# Substitutions in a nanobody designed against the uS3 KH domain

The target was the KH type-2 domain of small ribosomal subunit protein uS3 from Shewanella sp.

Target sequence: VRKYLADKLQAASVSKIVIERPAKSIRVTIHTARPGVVIGKKGEDVEVLRAAVSKLAGTPAQINIAEIR

Starting nanobody, numbered sequentially along the chain: QVQLQESGGGLVQAGGSLRLSCAASGRVDSIDRMGWYRQAPGKERELVATIKRDGSTDYADSVRGRFTIARDNAKNTVYLQMNSLNPEDTAVYYCNAWVYDPRRREYSFYWGQGTQVTVSS

All structures, and the direction in which each substitution moved binding, came from computation and were not checked by experiment.

## CDR2 and the flanks of the binding site

The first variant carried Y59T in the binder's CDR2, and predicted affinity was essentially unchanged. Y59 had only grazed target K42, and the smaller threonine made no consistent contact with the target. The aromatic ring apparently contributed little. The starting design remained the best design so far.

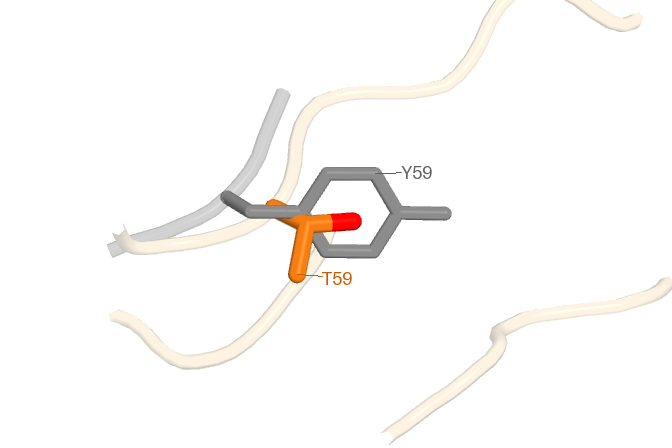
Y59T, with no target residue near enough to draw; close-ups show the old side chain in gray, the new one in orange and target residues in blue. The close-ups each come from a single predicted structure, whose polar contacts are dashed; the text goes by what most predictions agree on, which may be fewer bonds.

The next variant combined R33P in CDR1 with Y100E and S108P in CDR3, and the predicted effect was strongly negative. Beforehand, binder S108 had hydrogen bonded to target N64, while R33 and Y100 had brushed target K41 and E67, respectively. Afterwards, the nanobody could not be placed reliably on the target.

A proline at 108 could have distorted the stretch of CDR3 that paired with the target's strand. A proline at 33 could also have strained CDR1, and a glutamate at 100 could have repelled target E67. No single substitution could be blamed, and all three were dropped.

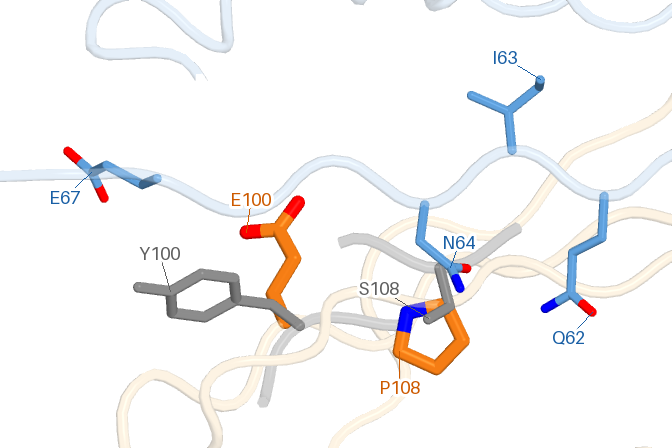
S108P and Y100E, with the variant superimposed on the earlier design's pose, beside target Q62, I63, N64 and E67.

Y59F left predicted affinity about where it was. Phenylalanine kept the ring, lacked the hydroxyl and made the same glancing contact with target K42, so the hydroxyl seemed dispensable. The substitution was not kept.

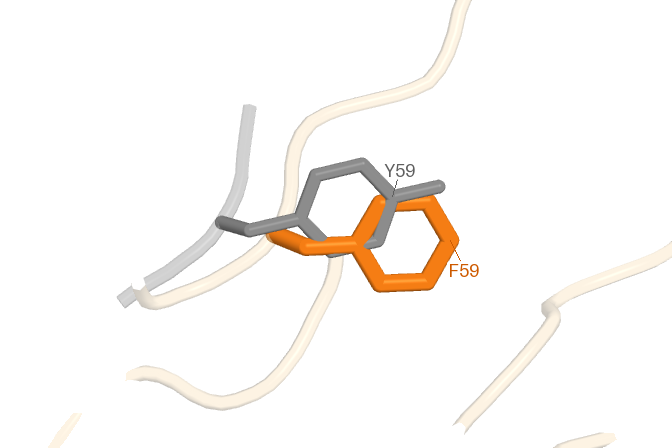
Y59F, with no target residue close enough to be shown.

With Y59E, the predicted effect was again neutral. An acidic side chain might have been expected to attract target K42, but the glutamate formed no lasting contact with it. Having an opposite charge in the neighbourhood was not enough to produce a salt bridge, and Y59 stayed.

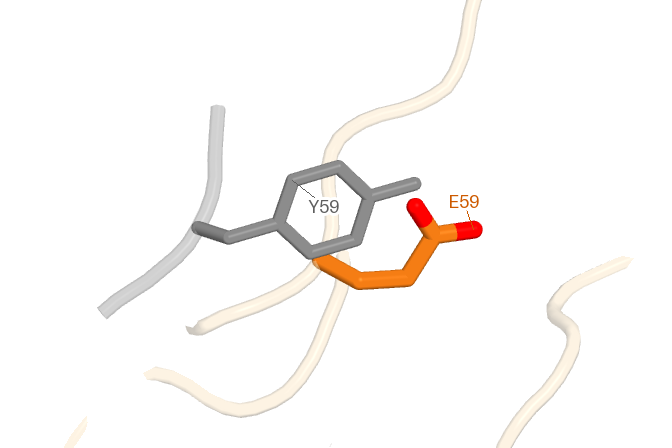
Y59E, with no target residue within drawing distance.

D58Y in CDR2 came together with E106I and S108T in CDR3, and predicted affinity decreased. Binder D58 had rested against target K42 and formed a salt bridge with it. Tyrosine preserved the packing but replaced the charge pair with a hydrogen bond. I106 lay against target N64, as the glutamate had, and also reached A66. T108 lost the serine's hydrogen bond to target N64 and only skimmed Q62 and N64.

Other contacts shifted too. Binder W98 traded target K42 and G43 for V46 and I65, binder Y37 gained a hydrogen bond to the backbone of target G43, and binder R45 stopped packing against target E47. The lost polar contacts at 58 and 108 were plausible costs, but their effects could not be separated from the rest. The variant was set aside.

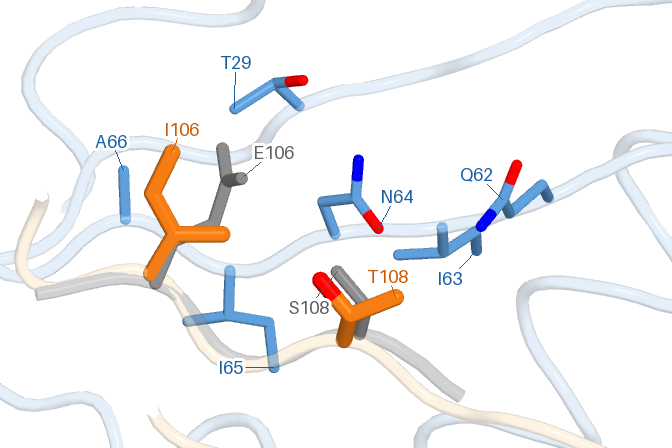
E106I and S108T beside target T29, Q62, I63, N64, I65 and A66.

D58P on its own had a negative predicted effect. Both the salt bridge and the packing against target K42 disappeared, and proline supplied nothing in their place. Together with the previous variant, this suggested that aspartate suited the spot next to the lysine, although proline may also have disturbed the CDR2 backbone. D58 was retained.

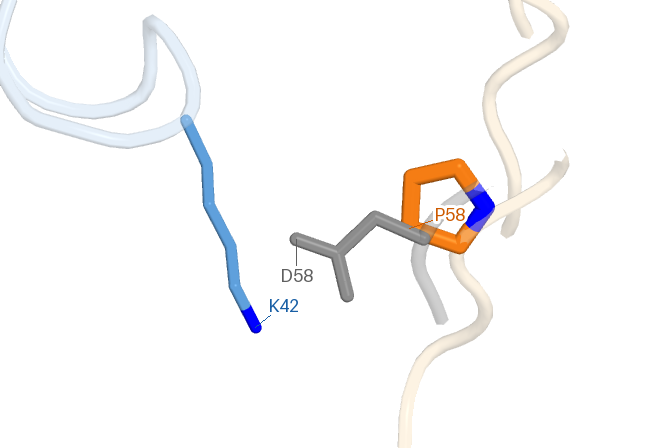
D58P next to target K42.

## CDR3 and the surface around target I39

Predicted affinity increased with Y107N in CDR3. The tyrosine had covered target P35, I39 and I65, while its backbone hydrogen bonded to that of I65. Asparagine kept the backbone pairing and the contact with I39, and added a hydrogen bond from its side chain to the I65 backbone. Nearby, binder W98 lost its packing against target K42 and G43.

A short amide side chain is well suited to bonding with the exposed edge of a strand, and this may have outweighed the hydrophobic contact given up. The Y107N variant became the best design so far.

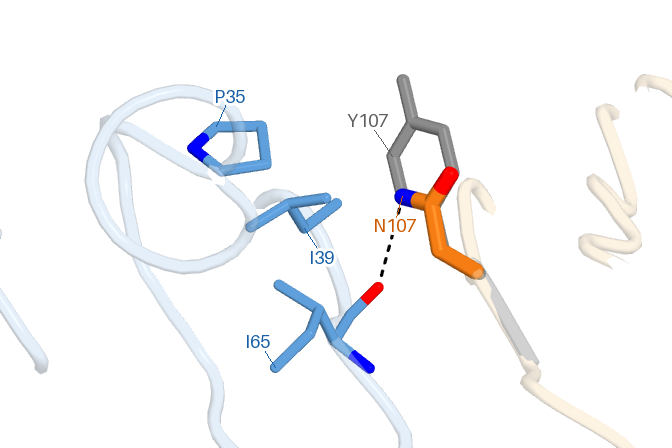
Y107N with target P35, I39 and I65.

W98Q, also in CDR3, was added next, and its predicted effect was positive. The tryptophan had leaned on target I39, whereas glutamine hardly reached it, so the direct contact did not explain the gain. Elsewhere, binder R33 now packed against target K42 and hydrogen bonded to its backbone, and binder Y37 bonded to the backbone of target G43.

Removing the bulky indole may have let this target loop settle more comfortably against the nanobody. The improvement came despite the loss of salt bridges from binder R45 to target E47 and from binder D58 to target K42, so neither looked indispensable. W98Q was carried forward with Y107N.

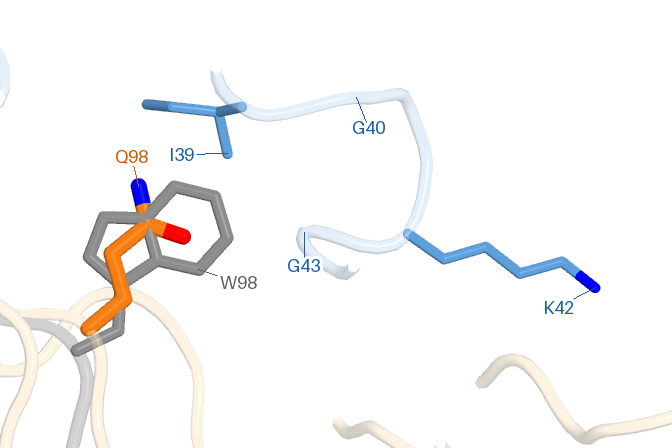
W98Q with target I39, G40, K42 and G43.

Combining K52E in CDR2 with E106I and F109L in CDR3 decreased predicted affinity sharply. K52 had made no stable contact, and E52 only grazed target K42. At 106, isoleucine kept the glutamate's contact with target A66 but not with N64. Binder F109 had spanned target I39 and V46, while leucine reached only V46.

The framework also loosened: binder Y37 lost its hydrogen bond to target G43, and binder R45 and L47 lost their packing against target E47 and K42, respectively. One reasonable reading was that leucine underfilled the hydrophobic patch, but F109L was never tested alone. None of these substitutions was adopted from this variant.

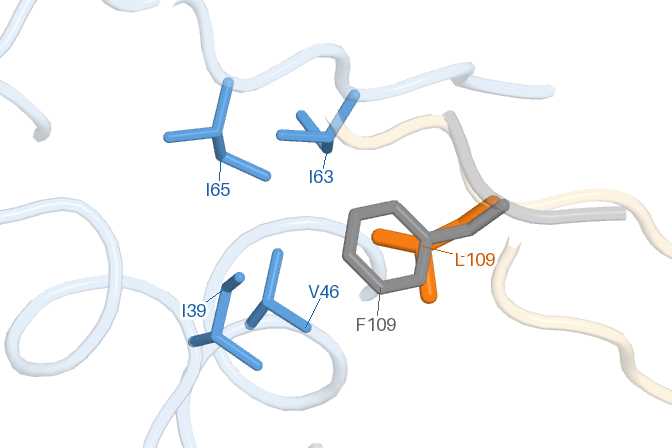
F109L with target I39, V46, I63 and I65.

## CDR3 along the target's strand

The single CDR3 substitution R105D had a strongly negative predicted effect. R105 had paired backbone to backbone with target E67 and had lain against target R69. With aspartate, no dependable model of the complex emerged.

Considering R69 alone would have suggested the opposite result, since an acid could attract it. Possibly the short aspartate brought its charge too close to target E67, or lacked the surface that arginine had offered for packing. Without a reliable structure, both ideas remained guesses. R105 stayed.

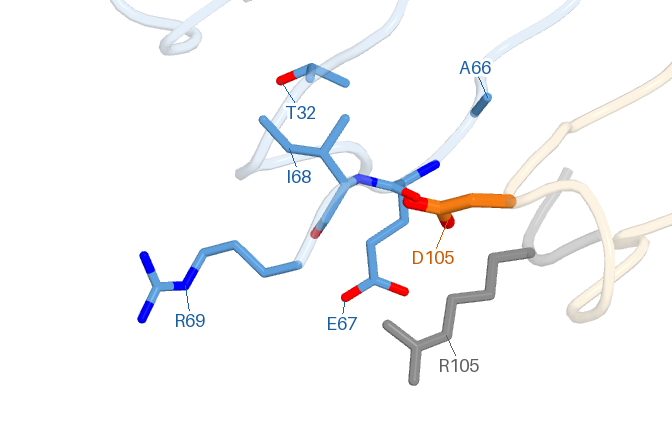
R105D, with the variant overlaid on the earlier design's pose, near target T32, A66, E67, I68 and R69.

Predicted affinity also decreased steeply with N107V. Asparagine had touched target I39 and held the I65 backbone through both its own backbone and its side chain. The valine variant had no trustworthy binding orientation.

Valine could offer neither the side-chain hydrogen bond of asparagine nor the broad reach of tyrosine, which may be why hydrophobicity alone did not serve here. The design with W98Q and Y107N remained the best so far.

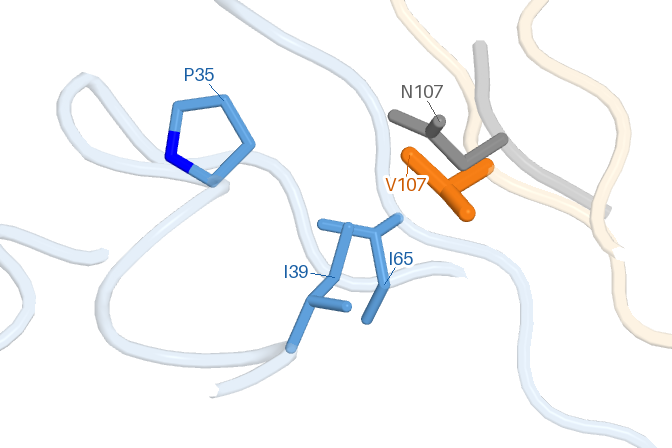
N107V, with the variant placed on the earlier design's pose, beside target P35, I39 and I65.

The next variant brought together R104T, E106I and the reversion N107Y, all in CDR3, and predicted affinity increased. Position 104 had no regular target contact as either arginine or threonine. I106 sat against target A66, a nonpolar match, and gave up the glutamate's contact with N64. Y107 lost the asparagine's extra hydrogen bond but kept the backbone pairing, and once more covered target P35, I39 and I65.

Neighbouring binder residues gained contacts as well: Q98 packed against target I39, Y100 hydrogen bonded to target E67, and F109 reached target I65. Since asparagine had earlier outperformed tyrosine, the preference at 107 may have depended on its surroundings, which now included Q98. Alternatively, the other two substitutions may have paid for the reversion. E106I had also appeared in two poorer variants, always with other changes, so its own effect was unknown. All three were carried forward in the new best design so far.

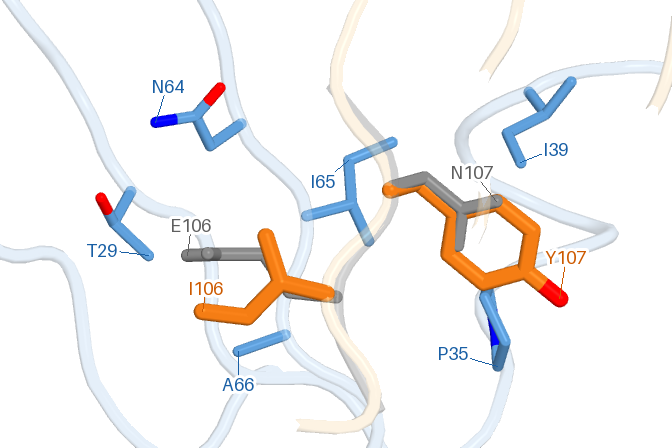
N107Y and E106I with target T29, P35, I39, N64, I65 and A66.

S108T, this time alone, made no appreciable difference to predicted affinity. By this stage S108 was only in light contact with target N64, and threonine similarly brushed Q62 and N64. There seemed to be room for the extra methyl group but nothing to gain from it, and serine was kept.

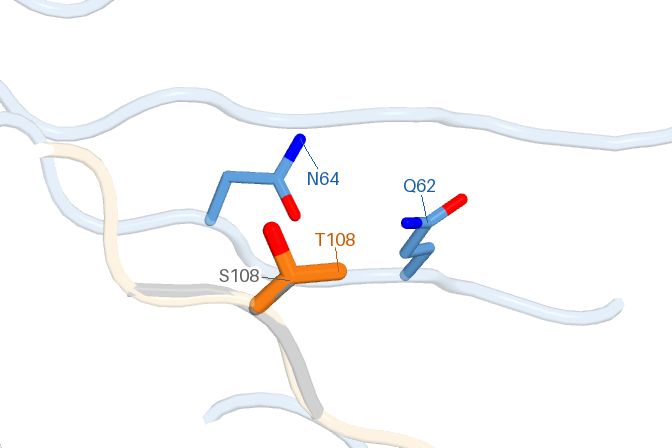
S108T beside target Q62 and N64.

## Binder positions near target K42 and R69

Back in CDR2, the predicted effect of Y59S was neutral. In the best design so far, the backbone of Y59 hydrogen bonded to target K42. With serine this faded to a marginal contact, while binder D58 regained its salt bridge to the same lysine. One interaction may have offset the other. The substitution was not carried forward.

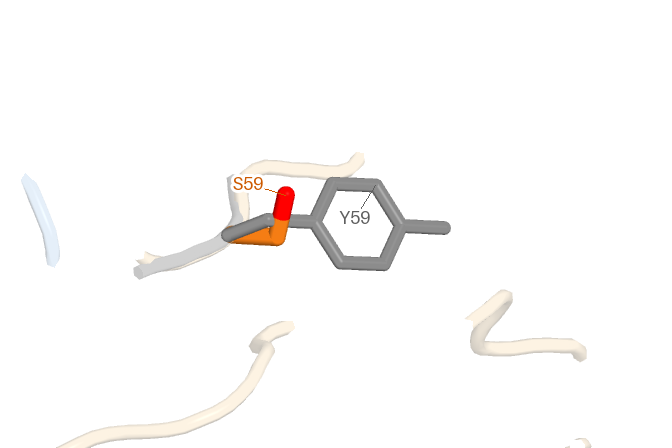
Y59S, with no target residue near enough to appear.

Y59F was tried again in this newer background, and predicted affinity held steady. The hydrogen bond to target K42 survived, as made sense for a bond formed by the binder's backbone and not by the tyrosine hydroxyl. Y59 was left in place.

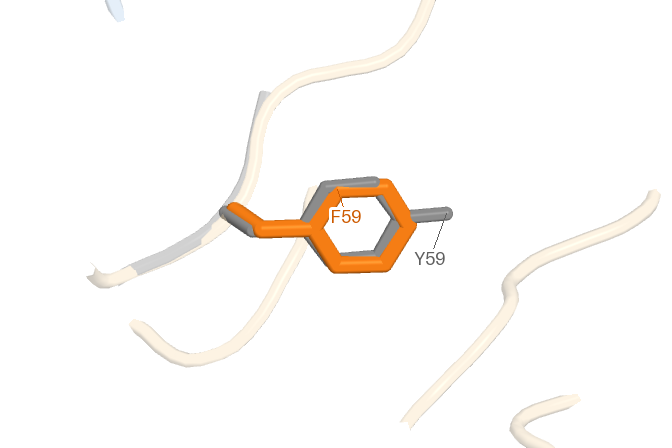
Y59F, with no target residue lying close enough to draw.

In CDR3, R105Y produced no clear change in predicted affinity. Tyrosine maintained the backbone pairing with target E67 and packed against both E67 and R69. It also removed the close approach of like charges between binder R105 and target R69, without any evident benefit. Set beside R105D, this suggested that the position did not need a positive charge, and that a large side chain suited it better than a short acidic one. Arginine was retained.

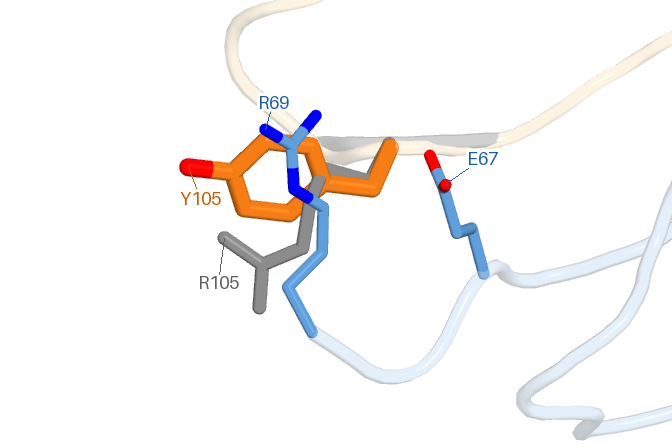
R105Y with target E67 and R69.

## The interface as a whole

The best design overall was the one produced by R104T, E106I and N107Y. Because position 107 had returned to tyrosine, it differed from the start only by W98Q, R104T and E106I. Its predicted affinity was much higher than that of the starting nanobody, and its interface was modelled with confidence.

Final sequence: QVQLQESGGGLVQAGGSLRLSCAASGRVDSIDRMGWYRQAPGKERELVATIKRDGSTDYADSVRGRFTIARDNAKNTVYLQMNSLNPEDTAVYYCNAQVYDPRTRIYSFYWGQGTQVTVSS

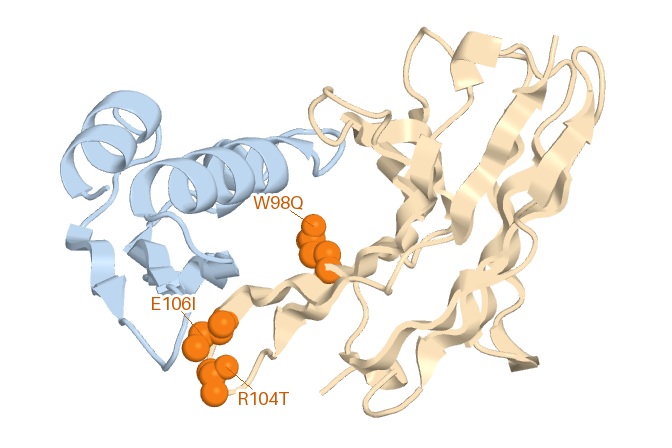
The final complex, with the target in pale blue, the binder in pale orange and the side chains that differ from the start as orange spheres.

The predictions favored a CDR3 that ran along the target's strand, with the backbones of binder 105 and 107 paired to target E67 and I65. Aromatic Y107 and F109 together covered the hydrophobic patch of target P35, I39, V46 and I65. Asparagine was a workable alternative at 107, apparently through its extra hydrogen bond. Position 105 accepted arginine or tyrosine, and 108 accepted serine or threonine. Binder I106 against target A66 and Y100 bonded to target E67 belonged to the favored arrangement, though neither was tested alone.

Around the target's K42 and G43 loop, the predictions preferred glutamine to tryptophan at binder 98, with binder R33 and Y37 bonding to the loop's backbone and aspartate kept at 58. Framework residues Y37, R45 and W111 lay against target E47, and binder L47 against target K42 and E44. The side chain at binder 59 mattered little.

The single substitutions to avoid, by these predictions, were proline at 58, aspartate at 105 and valine at 107. Prolines at 33 or 108, glutamates at 52 or 100, tyrosine at 58 and leucine at 109 were also suspect, but the evidence against them came only from combined substitutions.